# Shaping a minibinder against a DUF1090 protein

The starting design is a helical minibinder of 74 residues, set against a DUF1090 domain-containing protein from *Novacetimonas cocois*. All structures and binding changes described here are computational predictions, not experimental observations.

Target sequence: MKIRAPFFCLAYLTITCSAIARAEDRFPDDVAVFVHDADICRYLSGEWDSSLPERRKDALTKEIGKKCGDIYERQKRIEEKYSKNQDVMMKLKSYDF

Starting binder: QEELLERFRKILYEFLSKNDLSDFAEFEYEKIRDNPEIIEKLLEKLRSSSSPSIKAFFFIIRNKIRKEIRKKAQ

Modelled complex:
Amino acid sequence: MKIRAPFFCLAYLTITCSAIARAEDRFPDDVAVFVHDADICRYLSGEWDSSLPERRKDALTKEIGKKCGDIYERQKRIEEKYSKNQDVMMKLKSYDF
Amino acid sequence: QEELLERFRKILYEFLSKNDLSDFAEFEYEKIRDNPEIIEKLLEKLRSSSSPSIKAFFFIIRNKIRKEIRKKAQ
């Protein structure tokens, strides 16, 4: 076990470096921030229900307005910037704002 | 089709009546039921509003519509 750790770290580092180098194929930072905000917007919008107490509905409505207020415009800008990136465009299509 | 429109009718009526949205009075439920393309005009008016609370109803309605479509696909 102890001898394996140093040797395994060397082999693990080479494999990890390759995986880290491919992280650029996932999503750019501005896309990742948009995805995070879009997920929150969708989650909050799904939590709103007519049967909730009025105080909770008012608080949710306010938070939805804050989190979602510019999400549509941001989506259009991201789509324009990354229009030739199929992975990004596929992800954005999952949000039908 | 008729079930989806009836659920949308209740959601729309609740939102409009709760928020006293006189600017949206032109979107009568009976007209929306008979002409679904009016829904797109309503949604665009909600989306483009400068009021955060009115824009919030756009996202709430879209989420409920999406859930209904997903249920029908099952």

The binder's helix 4 supplies most of the interface. Its Ala56, Phe59 and Ile60 cover a largely nonpolar surface that includes target Trp48, Ile64, Ile71 and Phe97, while its Arg62 reaches target Asp96. From helix 1, Phe15 rests on target Trp48, and Lys18 forms salt bridges with target Glu54 and Asp58.

Each variant is compared with the parent sequence, the best design up to that point. Residues belong to the binder unless marked as the target's.

## Helix 4 and the flanking helices

Phe57 lies against target Thr61, and Arg62 hydrogen-bonds to the backbone of target Asp96. What does Phe57Gln/Arg62Met do?

Predicted affinity decreases sharply, and the binder has no reliable placement. Losing a nonpolar contact and a charged hydrogen-bond donor could both contribute.

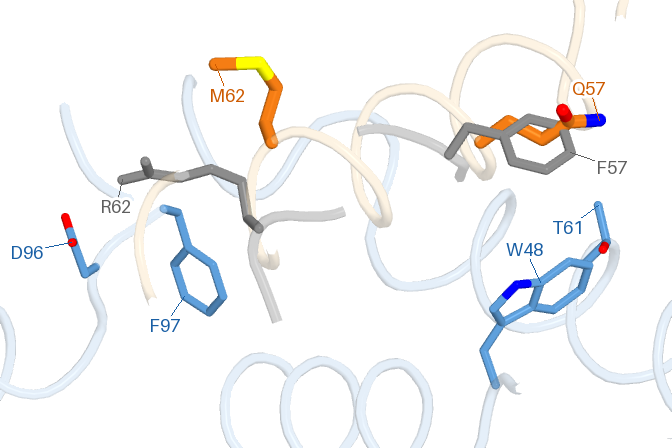
Phe57Gln/Arg62Met near target Trp48, Thr61, Asp96 and Phe97, with old side chains gray, new ones orange and target residues blue. In every panel, a dashed line is a polar contact in that particular model; the discussion ignores those that don't recur across predictions.

Glu14 grazes target Trp48, Ser50 and Lys57, while Phe15 leans on that tryptophan. How does Glu14Leu/Phe15Met fare?

The modelled interaction gets weaker, with no trustworthy pose. Flexible methionine may be a poor substitute for a flat ring against tryptophan, though either change could be responsible.

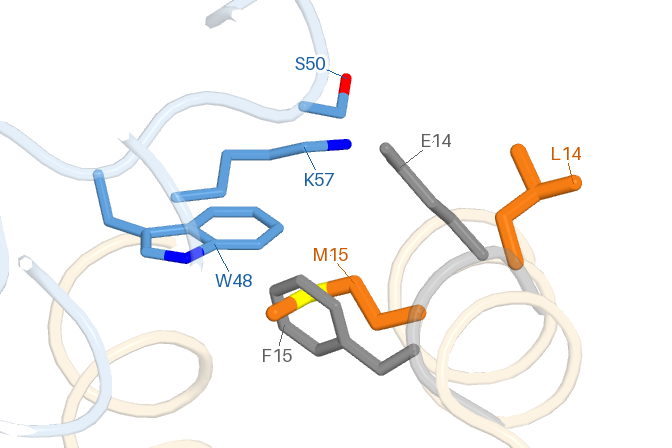
Glu14Leu/Phe15Met beside target Trp48, Ser50 and Lys57.

What about Phe15Met/Lys55Ile/Phe59Leu? Besides the ring on target Trp48, this replaces Lys55, which hydrogen-bonds to the backbone of target Gly69, and Phe59, which nestles among target Cys41, Cys68, Ile71 and Phe97.

Predicted binding is reduced. The binder shifts, Met15 finds no lasting contact, and Lys18 loses its bridge to target Glu54. Ile55 touches target Gly69 without the hydrogen bond, and Leu59 exchanges target Cys41 for Ile64. Several small losses probably add up.

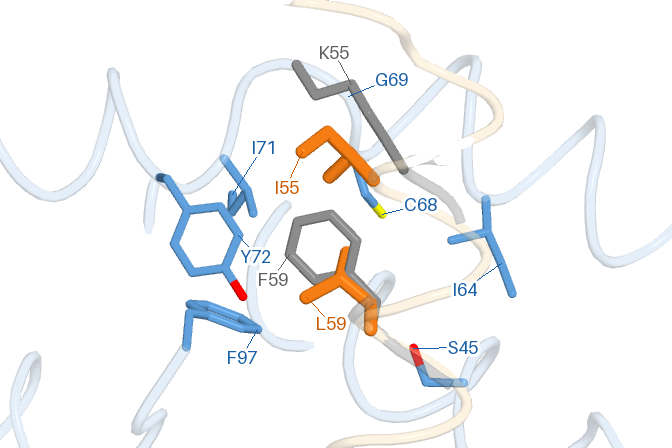
Phe59Leu and Lys55Ile among target Ile64, Cys68, Gly69, Ile71 and Phe97.

Ala56 sits against target Thr61 and Ile64, Arg62 bonds to target Asp96, and Lys67 skims target Gly46. What follows from Ala56Val/Arg62Ser/Lys67Ser?

This variant is expected to be a much weaker binder, and its position is uncertain. Branched valine may crowd the alanine's space, while serine is probably too short to replace arginine's bond.

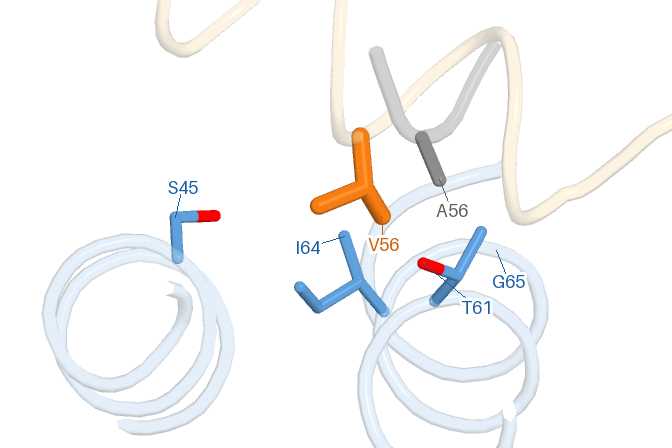
Ala56Val overlaid on the parent's pose, with target Ser45, Thr61, Ile64 and Gly65.

Arg47 both lies on and hydrogen-bonds to target Tyr72, and Ala56 faces target Thr61 and Ile64. How does the interface respond to Arg47Met/Ala56Tyr?

The modelled interaction gets far weaker, leaving no dependable pose. A tyrosine ring plausibly cannot fit where a methyl group sat, and methionine gives up arginine's hydrogen bond.

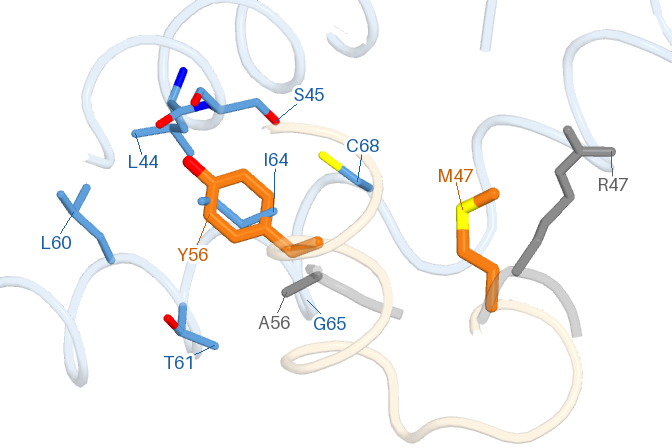
Arg47Met/Ala56Tyr overlaid on the parent's pose, with target residues including Leu60, Thr61 and Ile64.

What happens with Glu14Ile/Arg62Gln, which alters a light contact around target Trp48 and the backbone bond to target Asp96?

Predicted binding is greatly reduced, and no convincing arrangement emerges. Glutamine can donate hydrogen bonds but lacks arginine's reach and charge, which may matter beside an aspartate. The isoleucine's share is unknown.

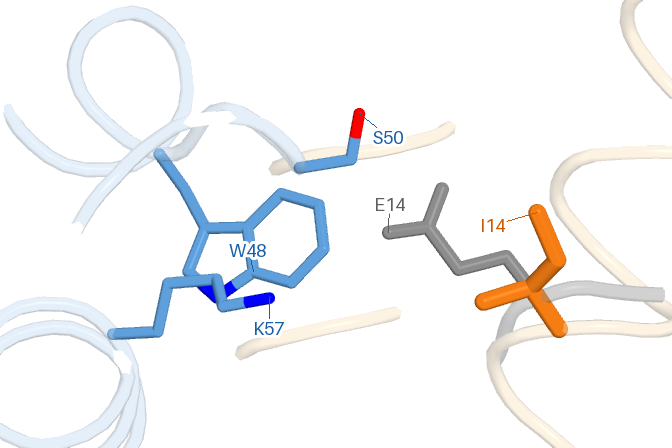
Glu14Ile overlaid on the parent's pose, near target Trp48, Ser50 and Lys57.

Lys55 bonds to target Gly69, whereas Lys67 only brushes target Gly46. Where does Lys55His/Lys67Tyr lead?

To a large decrease in predicted affinity. With no reliable pose, contacts cannot explain it, though two flexible, charged side chains have become stiffer rings.

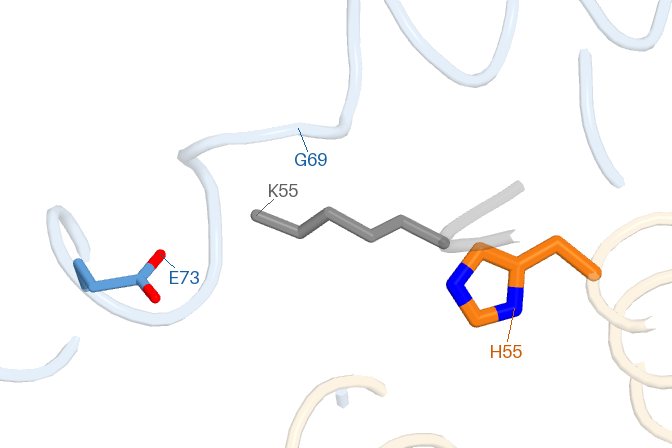
Lys55His overlaid on the parent's pose, beside target Gly69 and Glu73.

## Around target Asp96 and Phe97

Lys31 in helix 2 has no regular target partner, and Arg62 holds the backbone of target Asp96. What is the effect of Lys31Glu/Arg62Lys?

The variant is expected to be a weaker binder, and it cannot be placed with confidence. Either the shorter side chain at 62 or the charge reversal at 31 might be the cause.

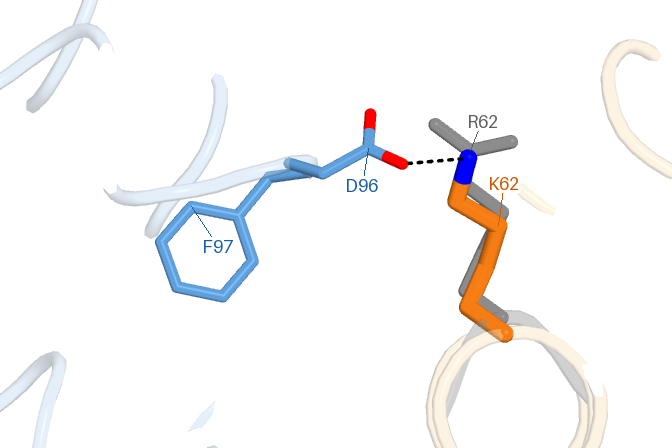
Arg62Lys beside target Asp96 and Phe97.

And Phe58Tyr/Arg62Lys, which pairs the same change near target Asp96 with one to the ring resting on target Phe97?

Predicted affinity increases, and this becomes the parent sequence. Tyr58 keeps the ring contact, and Lys62 forms a salt bridge with target Asp96. That pairing may outweigh the loss of Arg47's hydrogen bond and the approach of Arg70 to the like-charged target Arg42. Lysine at 62 is evidently acceptable, with an outcome that depends on the accompanying change.

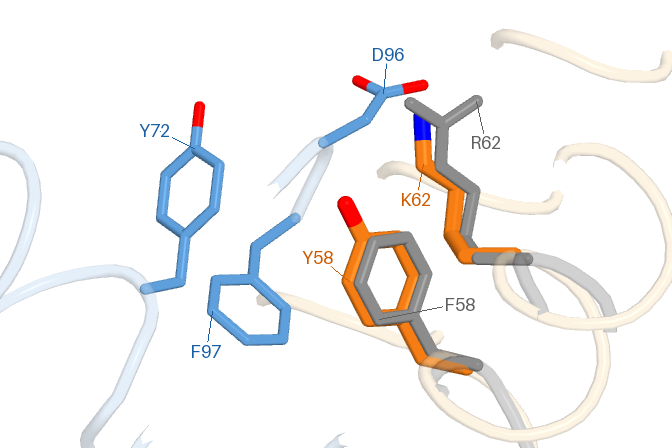
Phe58Tyr/Arg62Lys with target Tyr72, Asp96 and Phe97.

## The rim and the positions behind it

In this parent, Phe57 touches target Trp48 and Thr61, Ile61 has no consistent target contact, and Asn63 meets target Ser45. What comes of Phe57Leu/Ile61Met/Asn63Asp?

The modelled interaction gets stronger, and all three changes are carried forward. Neither Leu57 nor Met61 steadily engages the target, and Asp63 stays on target Ser45. Phe15 regains target Trp48, Arg70 is no longer near target Arg42, and Lys64 loses its bridge to target Asp49. The added negative charge may suit the neighborhood of target Arg42, but no change is tested alone.

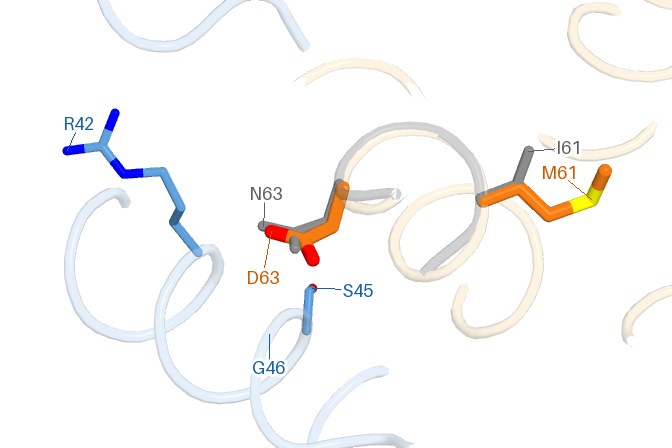
Asn63Asp and Ile61Met with target Arg42, Ser45 and Gly46.

Neither Phe8 nor Ser17 keeps contact with the target. How does Phe8Leu/Ser17Ala compare?

Predicted binding is improved, making this the parent sequence. The new residues also stay off the target, so contacts offer no explanation. Alanine favors helices more than serine does and might steady helix 1.

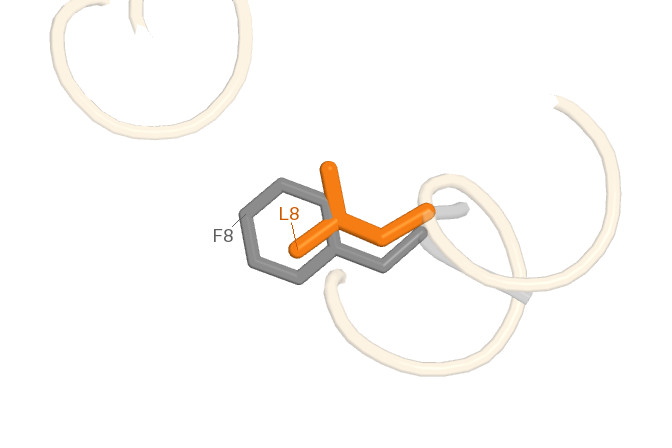
Phe8Leu, with no target residue near enough to draw.

Arg7 and the loop residue Asn19 likewise lack steady target partners. What does Arg7Glu/Asn19Tyr bring?

Predicted binding is essentially unchanged, and the parent sequence stays. Tyr19 reaches target Thr61 and Lys64 recovers its bridge to target Asp49, but Glu7 sits near that same aspartate. Repulsion may cancel the gains.

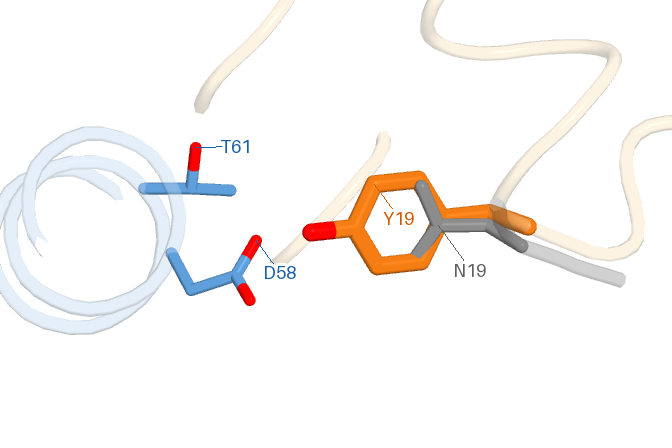
Asn19Tyr near target Asp58 and Thr61.

## The face against target Thr61 and Ile64

Ala56 still rests on target Thr61 and Ile64, and Lys67 hardly reaches target Gly46. How does Ala56Val/Lys67Gln turn out?

Predicted affinity decreases. Val56 keeps both partners and Lys64 gains backbone bonds to target Ser45 and Gly46, yet Phe15 leaves target Thr61 and Lys62 leaves target Phe97. The extra bulk may nudge the helix enough to loosen contacts elsewhere.

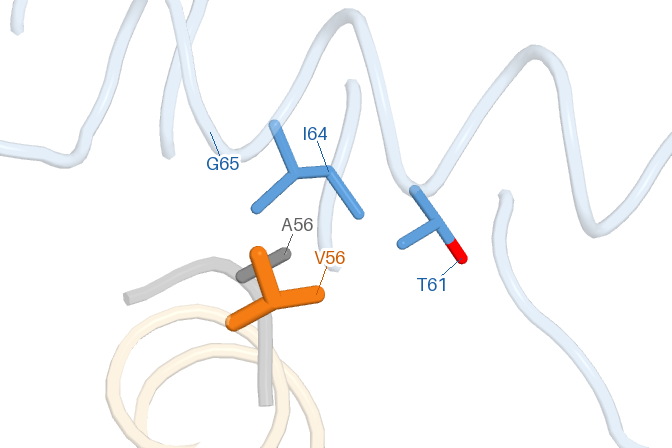
Ala56Val against target Thr61, Ile64 and Gly65.

What of Ala56Val/Tyr58Glu, which alters the same alanine along with a tyrosine now only grazing target Tyr72 and Phe97?

The modelled interaction gets much weaker. Val56 retains its neighbors, Glu58 hydrogen-bonds to target Tyr72, and Phe59 also meets that ring. However, Lys62 loses its salt bridge, Glu14 its packing on target Lys57, and Phe15 its contact with target Thr61. Glutamate may compete for Lys62, compounding any crowding by valine.

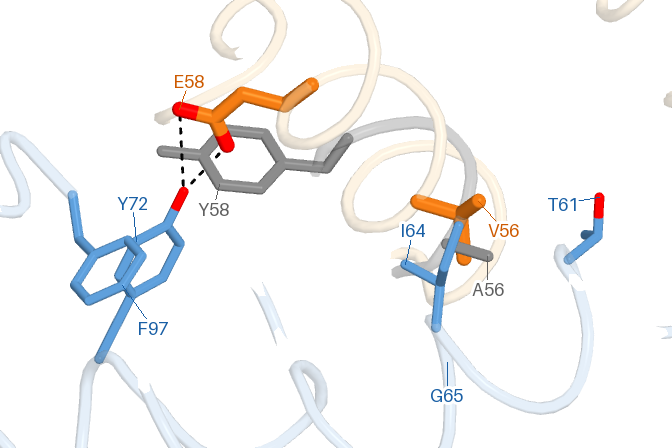
Ala56Val/Tyr58Glu with target Thr61, Ile64, Tyr72 and Phe97.

## The flanks at target Trp48 and Tyr72

Glu14 now lies on target Trp48 and forms a salt bridge with target Lys57, though close to the like-charged target Glu54. Arg66 bonds to the backbone of target Asp96. What does Glu14Arg/Arg66Ile do?

Predicted binding is strongly reduced. Arg14 holds no stable contact, perhaps repelled by target Lys57. Ile66 touches target Asp96 but cannot supply the hydrogen bond, and Lys62 comes off target Phe97. Losing polar links at both sites probably matters.

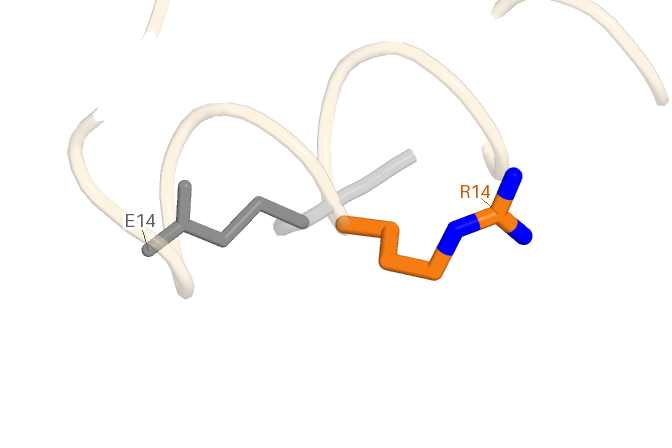
Glu14Arg with the parent binder overlaid on the new pose, and no target residue within drawing range.

Arg47 rests on target Tyr72, and Lys55 bonds to the backbone of target Gly69. How does Arg47Leu/Lys55Tyr perform?

Predicted affinity stays about level, so neither change is kept. Leu47 maintains the packing, and Tyr55 bonds to the backbones of target Cys68 and Gly69. Losing Lys62's salt bridge and Glu14's packing on target Lys57 may offset that gain.

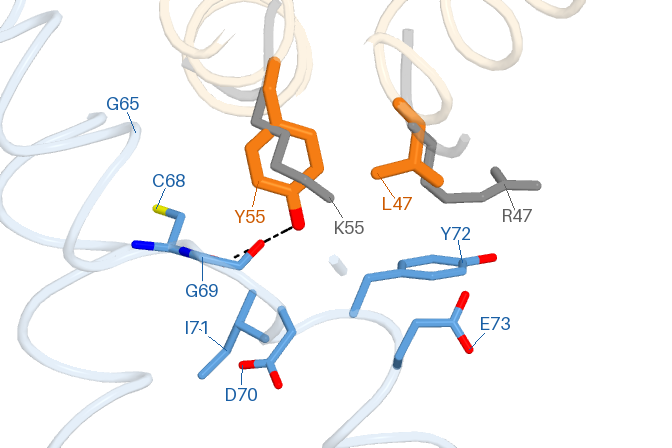
Arg47Leu/Lys55Tyr beside target residues including Cys68, Gly69 and Tyr72.

What results from Arg47Tyr/Lys67Pro, replacing the arginine on target Tyr72 and the lysine that skims target Gly46?

The variant is expected to be a far weaker binder. Tyr47 keeps target Tyr72 and adds a hydrogen bond to target Glu73, but Pro67 is out of contact, Arg66 loses its backbone bond and Lys62 leaves target Phe97. Proline lacks the amide hydrogen that helices use, so it likely distorts helix 4.

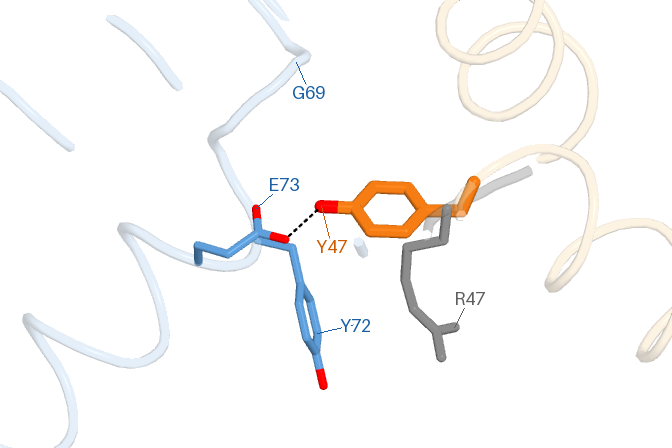
Arg47Tyr near target Gly69, Tyr72 and Glu73.

Phe15 spans target Trp48 and Thr61, and Pro52 sits on target Gly65. What is the verdict on Phe15Asn/Pro52Phe?

Predicted affinity decreases steeply. Phe52 covers target Gly65 and Gly69, but Asn15 disengages, Glu14 loses its packing, and Asp63 approaches the like-charged target Asp96. A small polar residue at 15 probably fails to anchor helix 1, although the bulk at 52 may contribute.

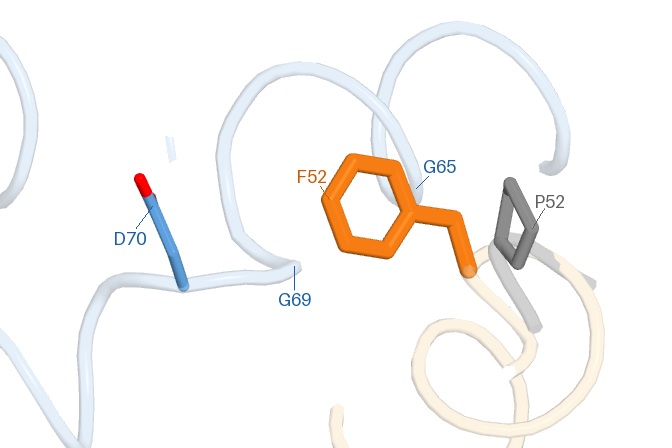
Pro52Phe with target Gly65, Gly69 and Asp70.

How does Phe15His/Arg47His fare, with histidine replacing both the ring on target Trp48 and Thr61 and the arginine on target Tyr72?

The modelled interaction gets far weaker. His47 preserves its packing, whereas His15 has no persistent contact. This points tentatively to position 15, where a smaller, more polar ring seems insufficient.

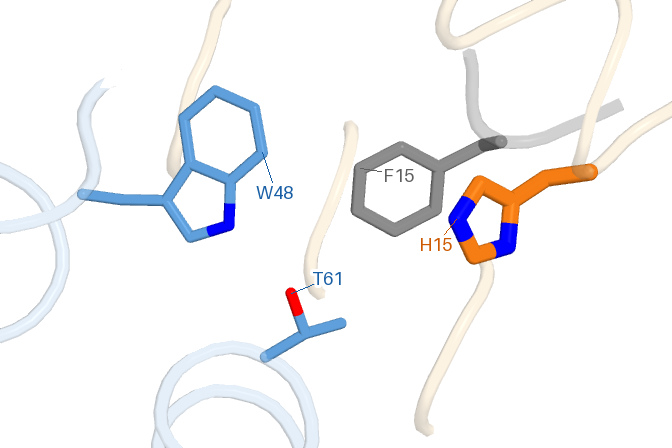
Phe15His beside target Trp48 and Thr61.

## The whole interface

The best design carries Phe8Leu/Ser17Ala/Phe57Leu/Phe58Tyr/Ile61Met/Arg62Lys/Asn63Asp. Its interface is confidently modelled, and it is expected to be a much stronger binder than the starting design.

Its sequence: QEELLERLRKILYEFLAKNDLSDFAEFEYEKIRDNPEIIEKLLEKLRSSSSPSIKALYFIMKDKIRKEIRKKAQ

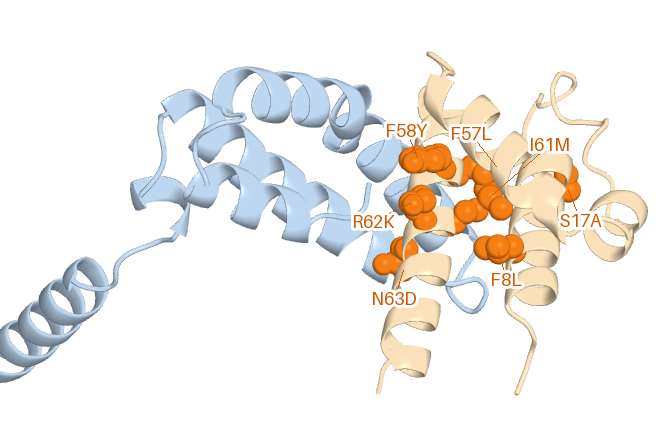
The final complex, with the target pale blue, the binder pale orange and side chains that differ from the start as orange spheres.

Because changes always come in groups, preferences at single positions are inferences. The predictions favor a nonpolar center: phenylalanine at 15 on target Trp48, a small alanine at 56 against target Thr61 and Ile64, and Phe59 among target Cys41, Cys68, Ile71 and Phe97. Ile11 and Ile60, never varied, add packing on target Trp48.

Around this center they favor complementary charges: Glu14 with target Lys57, Lys18 with target Glu54 and Asp58, and Lys62 with target Asp96. Hydrogen-bond donors at 55 and 66 engage the target's backbone, while position 47 keeps its contact with several kinds of side chain. Positions off the interface, such as 8 and 17, can also improve predicted binding.

The predictions argue against enlarging Ala56, replacing Phe15 with flexible or polar residues, removing the charges at 14 and 62, or placing glutamate at 58 or proline at 67. A new contact counts for little when established ones are lost alongside it.